Side-chain swaps in a nanobody against a Bacillales nucleotidyltransferase domain-containing protein

The starting design is a nanobody that meets its target, a nucleotidyltransferase domain-containing protein from Bacillales, with its CDR2 and CDR3 loops and part of its framework. Every structure and effect described here is the forecast of a structure prediction model, and real binding may differ.

Target sequence: MITLLRGSVNNLKKENVLYSNLDFYLFGSLLYTNSPNDIDLIIVYNKDKISIQDILLLRKHLYCSFFNEFKITLDITLLTKQEEKSLNFIQTEKAISLL

Starting nanobody: QVQLVETGGGSVQAGDSLTLSCAASERSFSDYNMGWYRQVPGKEREPVAALLALGGSRNYADSVEGRFTISRDNAKNTMYLRMSSLKPEDTAVYYCAATREFYPLLKYAYWGQGTQVTVSS

Backbone model:
């Protein structure tokens, strides 16, 4: 599962520059179980490069595309770089980078 | 049915600027997501810039960040790539692409024919 997700994120970044300004992290039960129902994903974005309207639309499309292509249900948390610095969510949840 | 035509390519020296244009045949172009791509012969086409229709977000490849600017003029149905501080490694055929529903795998529905940019050292 993790290798599939890293491959998918790498392909997104190769095909569209939109994703090169995004940081993807994996957390939650996938790190501890071999048969998760949902995949907990964090996307950290720069609000100066991607508007809230665009990142919300991107989240919806990622959810739909992963479900349609892989039958994977993504639970996507969006954080700005400032929000992540304030919350320290990645370190607290022991999230792993997908890229 | 959208037709895209790139213009503005040519040969320039390193450090020069060049602006590419992408004219669209459809009258309602303002709601299209737009991308610029480039290709060196024998290599895969790579993304250069993207402009999202809804929020107007602009994104660039790391190799061109700070040097290239994507924009559009909705009144003229034309998109632009302003390239400054050009380097020999920017030499490629440049393609514009457009789609209304491109997220996230970027299946652009419409592609131009390409325009050559050559940067001499």
């Amino acid at each position: 599962m993790i290798t599939l997700l890293r491959g998918s994120v790498n392909n997104l970044k190769k095909e569209n520059v939109l994703y090169s300004n995004l940081d993807f992290y994996l957390f939650g039960s996938l790190l501890y179980t071999n048969s998760p129902n949902d995949i907990d994903l964090i996307i950290v974005y720069n609000k100066d490069k991607i508007s809230i309207q665009d990142i919300l639309l991107l989240r919806k499309h990622l959810y739909c595309s992963f479900f349609n292509e892989f039958k994977i249900t993504l639970d996507i948390t969006l954080l700005t770089k400032q929000e992540e610095k304030s919350l320290n969510f990645i370190q607290t949840e022991k999230a792993i980078s997908l890229l | 049915q959208v037709q895209l035509v790139e213009t503005g390519g040519g040969s320039v020296q390193a450090g020069d600027s060049l602006t590419l244009s992408c004219a669209a045949s459809e009258r309602s172009f303002s709601d299209y997501n737009m991308g610029w791509y480039r290709q060196v012969p024998g290599k895969e086409r790579e993304p250069v810039a993207a402009l999202l229709a809804l929020g107007g977000s602009r994104n660039y490849a790391d190799s061109v960040e700070g040097r290239f600017t994507i924009s559009r003029d909705n009144a003229k149905n034309t998109m632009y790539l302003r390239m400054s501080s050009l380097k020999p490694e920017d030499t490629a055929v440049y393609y514009c692409a457009a789609t209304r529903e491109f997220y996230p795998l970027l299946k652009y529905a419409y592609w131009g024919q390409g325009t050559q940019v050559t940067v001499s050292s």

Residues are numbered sequentially along each chain, not by an antibody scheme. The site is mostly helical. In CDR2, the binder's L52 rests against target L18 and D54, and its L54 against target Q53 and L57. Binder G55 and S57 both hydrogen bond to target D54, with S57 also bonding to the backbone of target S51 and touching target I50. Binder N59 lies over target V17 and L18 and hydrogen bonds to target N21.

In the framework, Y37 bonds to the backbone of target E15, and P47 covers target K14 through V17. In CDR3, the backbone of Y103 bonds to target H61, and L105 meets target L12. All swaps are in the binder. Each candidate is built on, and compared with, the current lead, which at first is the starting design.

The first candidate carries L54Y and L106S, and it is predicted to bind more weakly. Leucine 54 touches both Q53 and L57 of the target, whereas tyrosine keeps only Q53. Position 106 grazes target E15 and N16 either way. Losing a nonpolar contact between two leucines is a plausible cost, though the effects of the swaps cannot be separated.

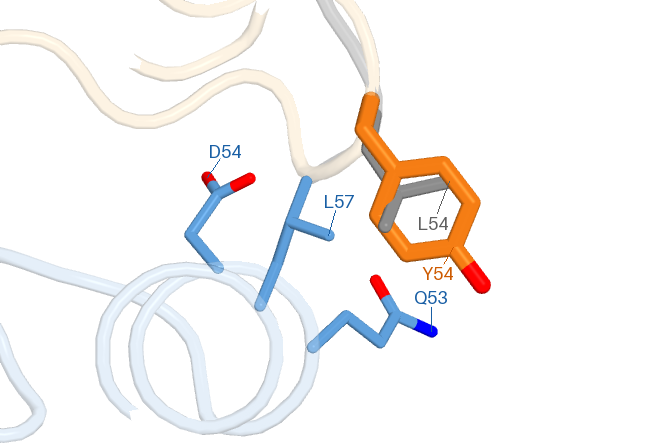
L54Y near target Q53, D54 and L57, with the old side chain gray, the new one orange and the target's residues blue. The close-ups each come from a single predicted structure, whose polar contacts are dashed; the text goes by what most predictions agree on, which may be fewer bonds.

With L54N and L106A, predicted affinity is lower. The shorter, polar asparagine makes no lasting contact with the target, and neighbouring G55 loses its backbone hydrogen bond to target D54. Alanine 106 only brushes target L12, E15, N16, Y19 and H61. The leucine at 54 may help position its loop as well as supply contact.

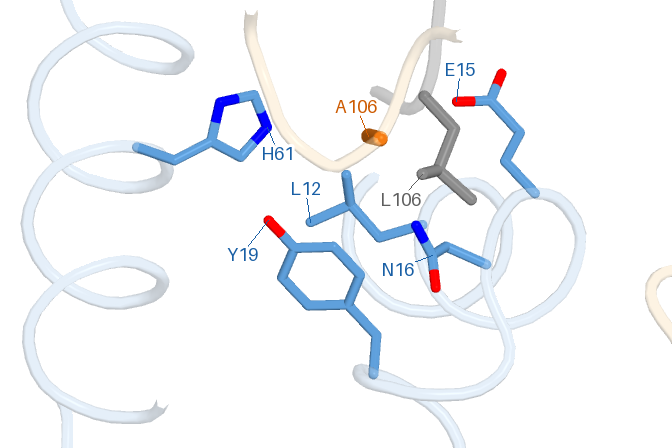
L106A with target L12, E15, N16, Y19 and H61.

Pairing S57E with Y108L makes the nanobody far less likely to bind, by the model. No reliable pose emerges, so only the old contacts can guide us. Serine 57 bonds to target D54 through both side chain and backbone, and glutamate would bring a longer, negative group up to that aspartate. Y108 only skims target N16, but its replacement may matter too.

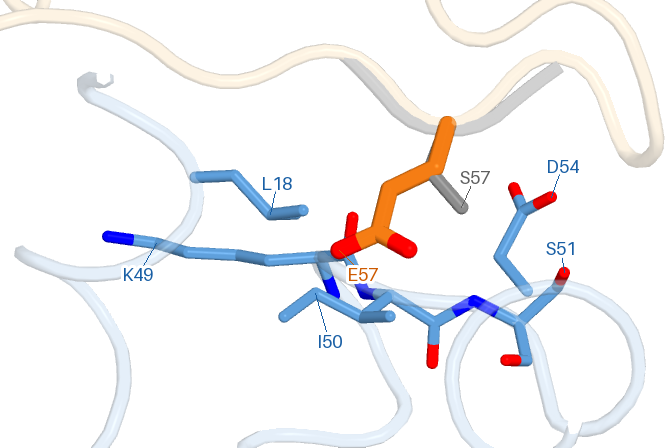
S57E with target L18, K49, I50, S51 and D54, the variant overlaid on the earlier design's pose.

The candidate with S57T and N59Y is expected to be a much weaker binder. Threonine keeps the hydroxyl but loses the serine's hydrogen bonds. Tyrosine 59 gives up target V17 and N21, lying instead against target L18, K49, I50 and D54 and bonding to D54. Binder D62 gains a salt bridge to target K49, yet binder L54 and G55 lose their holds. The new contacts apparently do not repay the disruption of CDR2.

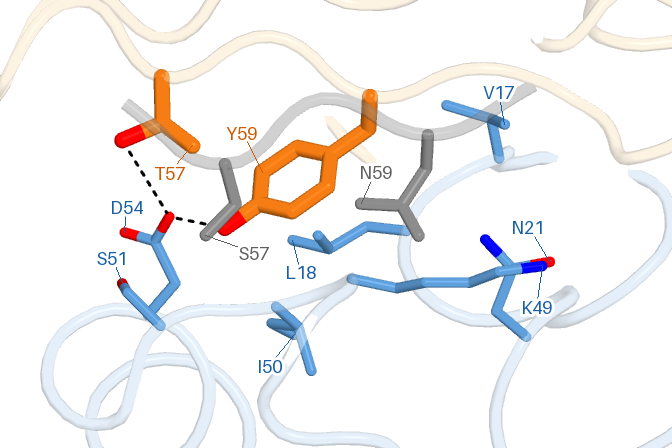
N59Y and S57T with target V17, L18, N21, K49, I50, S51 and D54.

Next come L54N and P104S, and predicted binding is much weaker. Asparagine again leaves target Q53 and L57, and the bond from G55 to target D54 again disappears. Serine 104 loses the proline's faint contact with target H61 and S65. The drop exceeds that seen when L54N accompanies L106A, perhaps because proline's rigid ring helps shape CDR3.

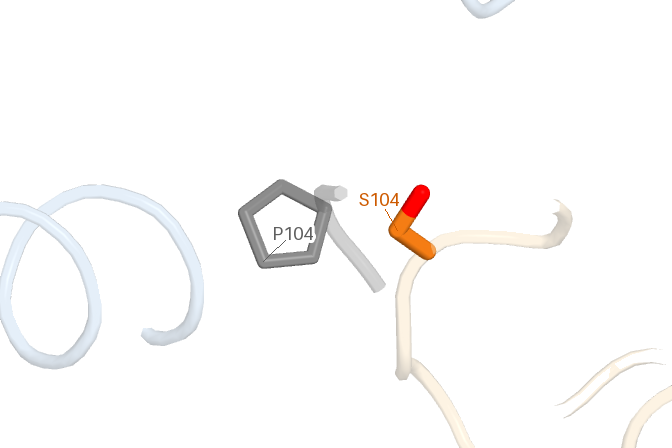
P104S, with the old binder overlaid on the new pose and no target residue close enough to draw.

S57R together with P104D gives a far lower predicted affinity. The model cannot place this nanobody with confidence. Arginine might seem a natural partner for target D54, but it is much too long to copy the serine's close hydrogen bonds. Size may matter more than charge here, although the proline is removed at the same time.

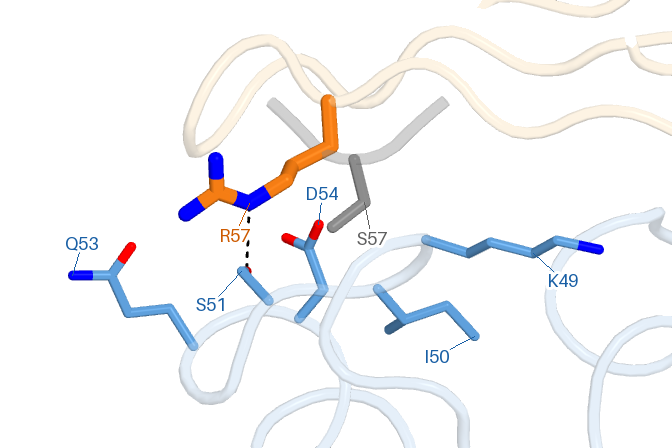
S57R with target K49, I50, S51, Q53 and D54.

A candidate bearing E101M and F102D is predicted to bind more tightly. Glutamate 101 has no persistent contact, while methionine just reaches target L57 and H61. Position 102 grazes target H61 before and after. The larger changes lie further along CDR3: L105 gains a backbone bond to target Y19 and contact with target L62, and L106 meets target L18. The pair seems to let the loop settle against the helices. Both swaps enter the current lead.

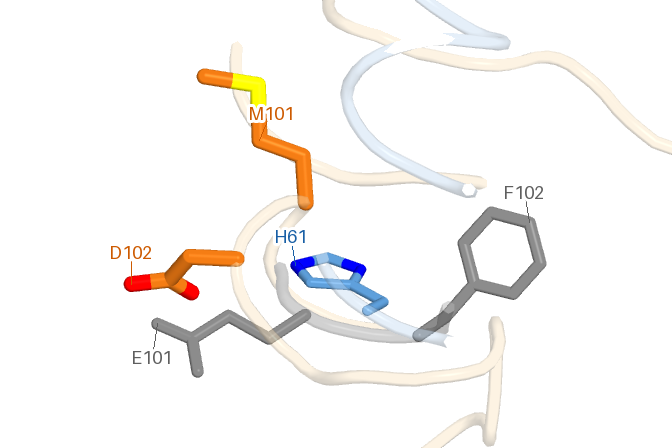
F102D and E101M near target H61, with the old binder overlaid on the new pose.

When L52Y is combined with Y108L, the result is expected to be a far weaker binder. Its placement is uncertain. Leucine 52 fits against target L18 and D54, where a tyrosine ring may lack room. Y108 hydrogen bonds to target N16 in the current lead, something a leucine side chain cannot do. Either swap could be responsible.

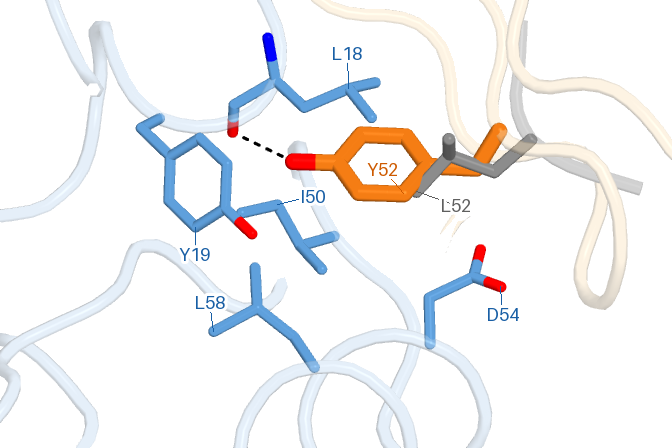
L52Y with target L18, Y19, I50, D54 and L58.

L52I with P104W is much less likely to bind, by the model. Again there is no dependable pose. Isoleucine matches leucine in size but branches nearer the backbone, which could spoil the fit against target L18. Tryptophan replaces a compact proline that now rests on target H61, so crowding there is another possibility.

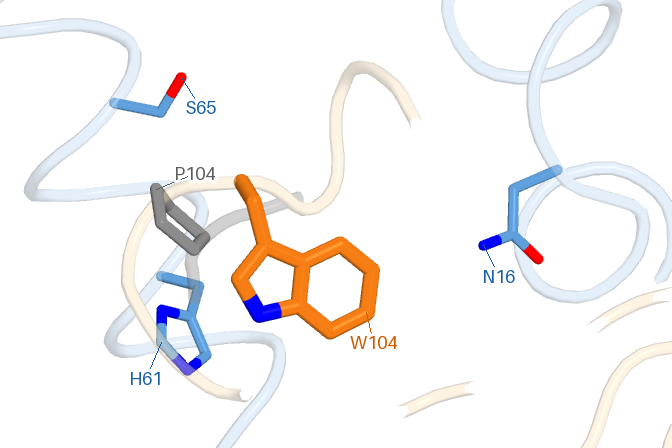
P104W with target N16, H61 and S65.

For N59I and K107R, predicted affinity is higher. Asparagine 59 bonds to target N21 and, in the current lead, to the backbone of target K49. Isoleucine gives up both bonds but nestles among target V17, L18, N21 and I50, a largely nonpolar patch that plausibly suits it. Arginine 107 just reaches target E15, where lysine has no stable contact. Binder Y60 gains a backbone bond to target N21 and binder E65 a salt bridge to target K49, while Y108 loses its bond to target N16. This candidate becomes the current lead.

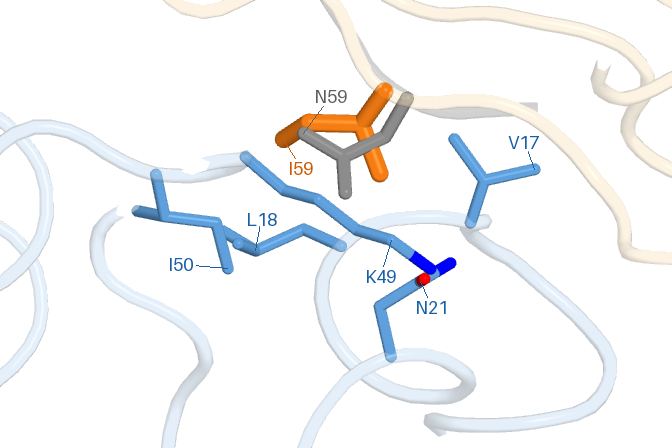
N59I with target V17, L18, N21, K49 and I50.

Swapping in L54H and D102L makes predicted binding far weaker. Histidine only skims target D54 and L57, in place of the leucine's firmer contact with target Q53 and L57. Leucine 102 loses the aspartate's slight touch on target H61. The histidine fits the earlier pattern at 54, but the aspartate may also matter in ways its contacts do not show.

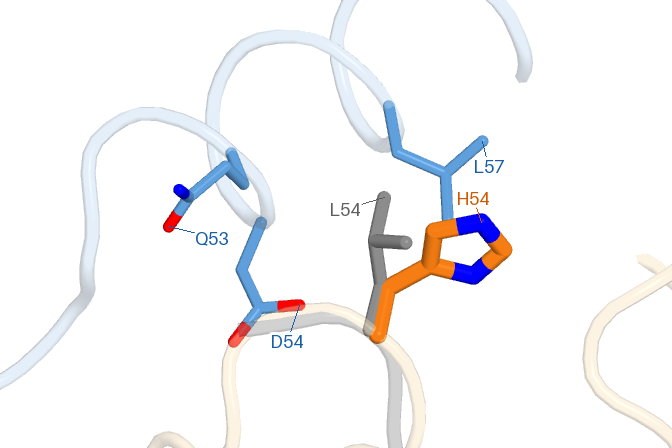
L54H with target Q53, D54 and L57.

With Y103A and R107K, predicted affinity is essentially unchanged. Alanine grazes target H61 just as tyrosine does, lysine drops the faint contact with target E15, and M101 gains a backbone bond to target H61. Unless the effects cancel, neither the ring at 103 nor the arginine contributes much, which points tentatively to I59 as the source of the earlier gain. The current lead stays as it is.

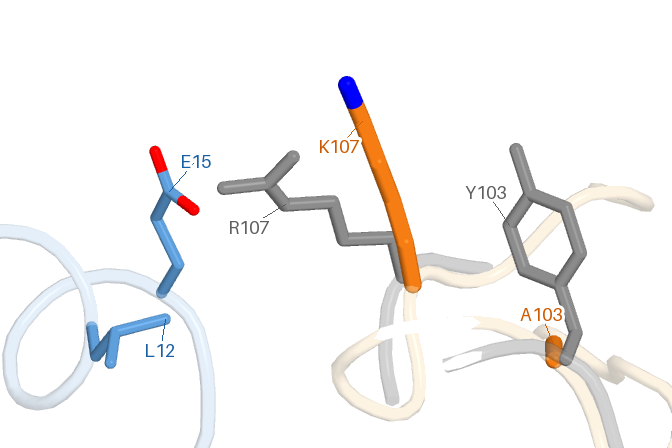
Y103A and R107K with target L12 and E15.

The candidate combining L52W and S57H is predicted to bind much more weakly. The model finds no convincing arrangement for it. Both old side chains contact target D54, the leucine also meeting target L18 and the serine bonding to target S51. Two bulky rings probably cannot fit in this closely fitted corner.

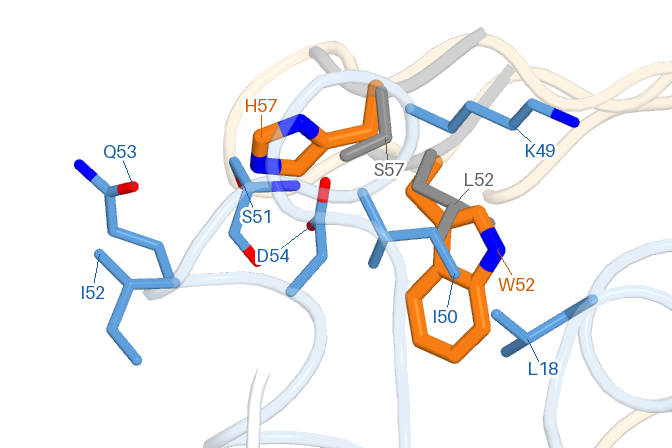
S57H and L52W with target L18 and K49 through D54, the variant overlaid on the earlier design's pose.

A50Y and D102H leave the nanobody far less likely to bind, by the model. No trustworthy pose results. The binder's alanine 50 lightly touches target V17, and light contact need not mean there is room for a tyrosine. Histidine also removes the negative charge at 102, near target H61, so the cause remains open.

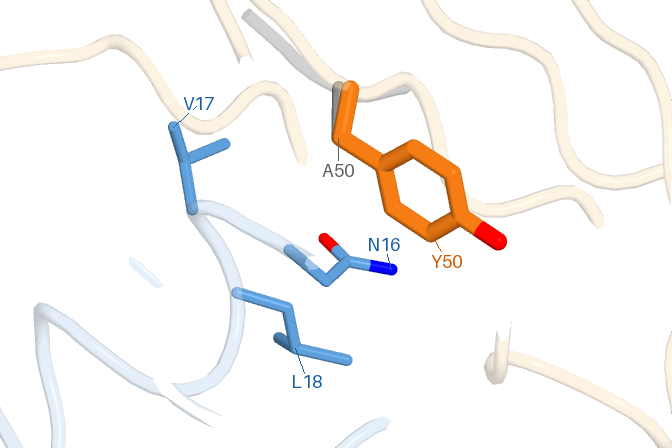
A50Y with target N16, V17 and L18.

Introducing I59N and M101Y yields what is expected to be a weaker binder. Asparagine recovers its bonds to target N21 and K49 but loses target I50, and the links made by binder Y60 and E65 vanish. Tyrosine 101 rests on target L57, which methionine only brushes. CDR3 also gains contact from L106 to target L58, a salt bridge from R107 to target E15 and a bond from Y108 to target N16. These additions seem not to offset the losses around 59.

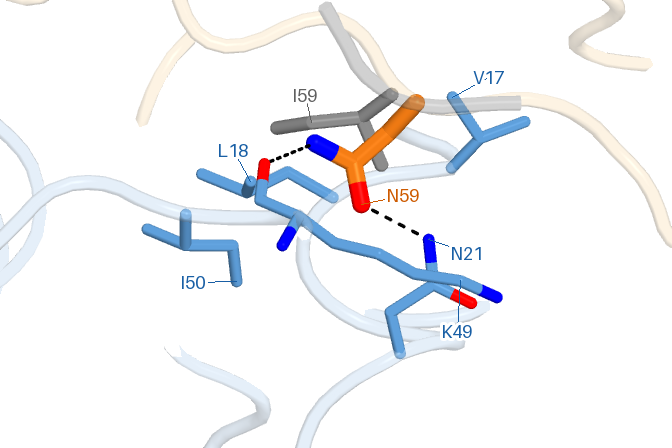
I59N with target V17, L18, N21, K49 and I50.

For G55F paired with I59N, predicted affinity is far lower. The binding position is left unresolved. Glycine 55 bonds to target D54 through its backbone, and glycine can adopt turn shapes that are difficult for phenylalanine. Since I59N with M101Y still gives a pose, G55F is the likelier reason that this candidate has none.

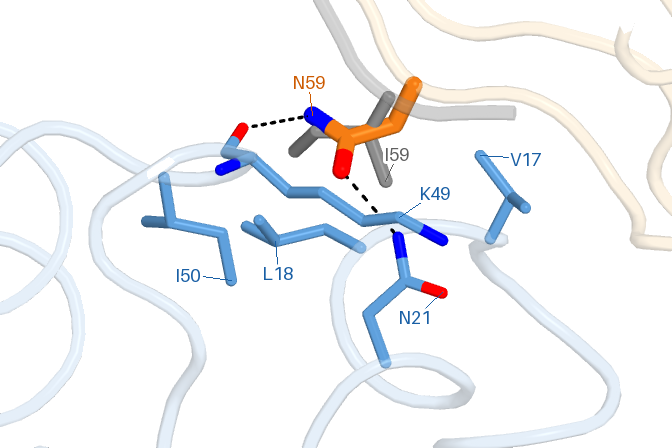
I59N beside target V17, L18, N21, K49 and I50.

I59N, this time with D102L, is predicted to bind far more weakly. Asparagine again restores its hydrogen bonds while the Y60 and E65 links disappear. Binder P47 loses contact with target E15, although R107 gains a salt bridge to it. Leucine 102 grazes target H61 much as aspartate does. Both candidates containing D102L fall sharply, which casts suspicion on that swap, but its contacts offer little explanation.

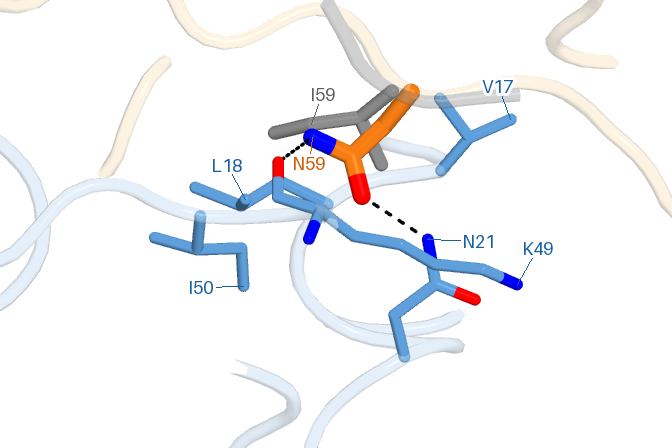
I59N among target V17, L18, N21, K49 and I50.

With R100E and Y103H, predicted binding is stronger. Position 100 has no lasting target contact before or after, and histidine 103 skims target H61 as tyrosine does. Their neighbours change instead: M101 settles against target L57, and the backbones of M101 and L105 both bond to target H61. An indirect effect on the shape or charge of CDR3 is plausible, though neither swap is tested alone. Both are carried into the current lead.

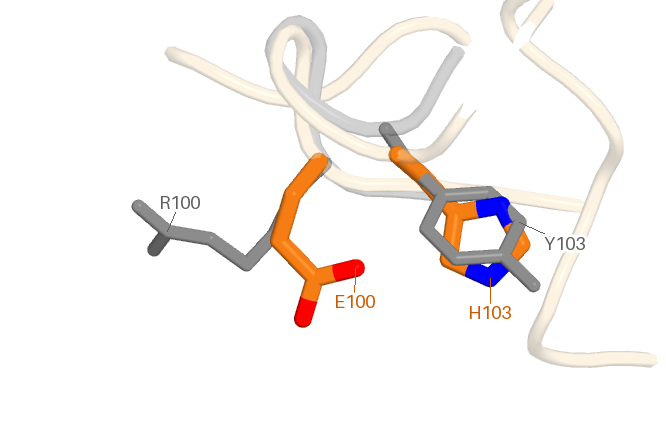
Y103H and R100E, with no target residue near enough to draw.

The candidate with L54T and Y108L is expected to be a much weaker binder. It has no well-defined pose. Threonine is probably too short and polar to cover target Q53 and L57 as leucine does. Y108 only grazes target N16, yet all three candidates with Y108L lack a reliable pose, so that tyrosine may support the nanobody's own structure.

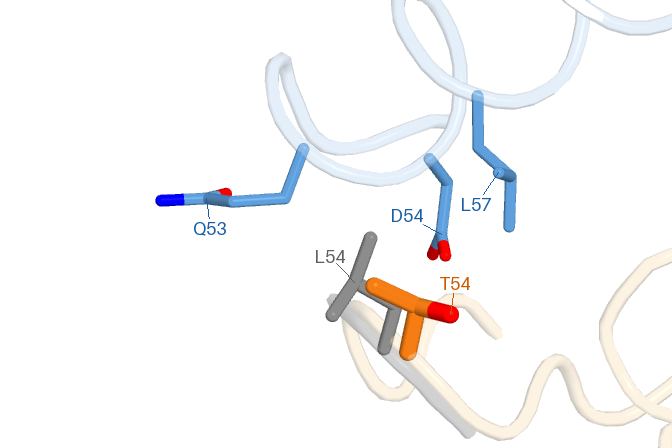
L54T with target Q53, D54 and L57.

The best design overall is the lead produced by R100E and Y103H, which also carries E101M, F102D, N59I and K107R. It is predicted to bind far more tightly than the starting design, and the model is confident of its interface.

Final nanobody: QVQLVETGGGSVQAGDSLTLSCAASERSFSDYNMGWYRQVPGKEREPVAALLALGGSRIYADSVEGRFTISRDNAKNTMYLRMSSLKPEDTAVYYCAATEMDHPLLRYAYWGQGTQVTVSS

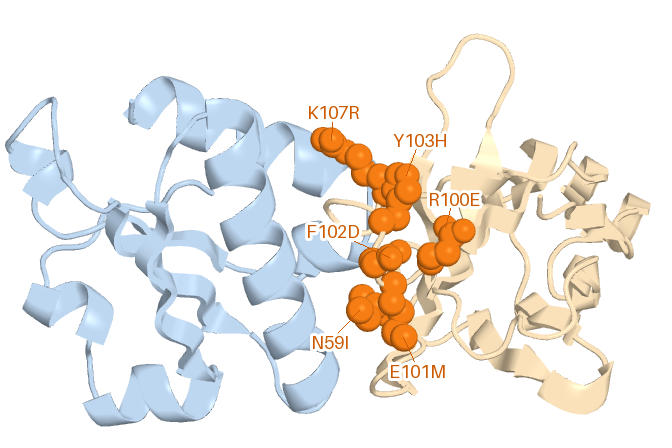
The whole final complex, with the target pale blue, the binder pale orange and the side chains that differ from the start shown as orange spheres.

What this target wants, according to the predictions, begins with a close fit to CDR2. They favor leucine at binder position 52 against target L18, and leucine at 54 against target Q53 and L57. Glycine 55 and serine 57 supply short hydrogen bonds around target D54 and S51. At 59 they favor the nonpolar isoleucine over target V17, L18 and I50, accompanied by a salt bridge from binder E65 to target K49. Framework Y37 and P47 hold the stretch from target E15 to V17.

In CDR3, the predictions favor methionine 101 against target L57 and leucine 105 against target L12, L62 and S65, with backbone bonds to target H61 and Y19. Binder L106 rests on target H61, and R107 pairs with target E15, although lysine appears tolerable there. E100, D102 and H103 belong to the favored loop despite little direct contact.

The predictions disfavor bulky residues at binder positions 50, 52, 55 and 57, polar or aromatic replacements at 54, and the tested replacements of D102, P104 and Y108. Even the conservative S57T and L52I appear only in candidates with much weaker predicted binding. Because every swap comes with a partner, these preferences are firmest where the same pattern recurs across several pairings.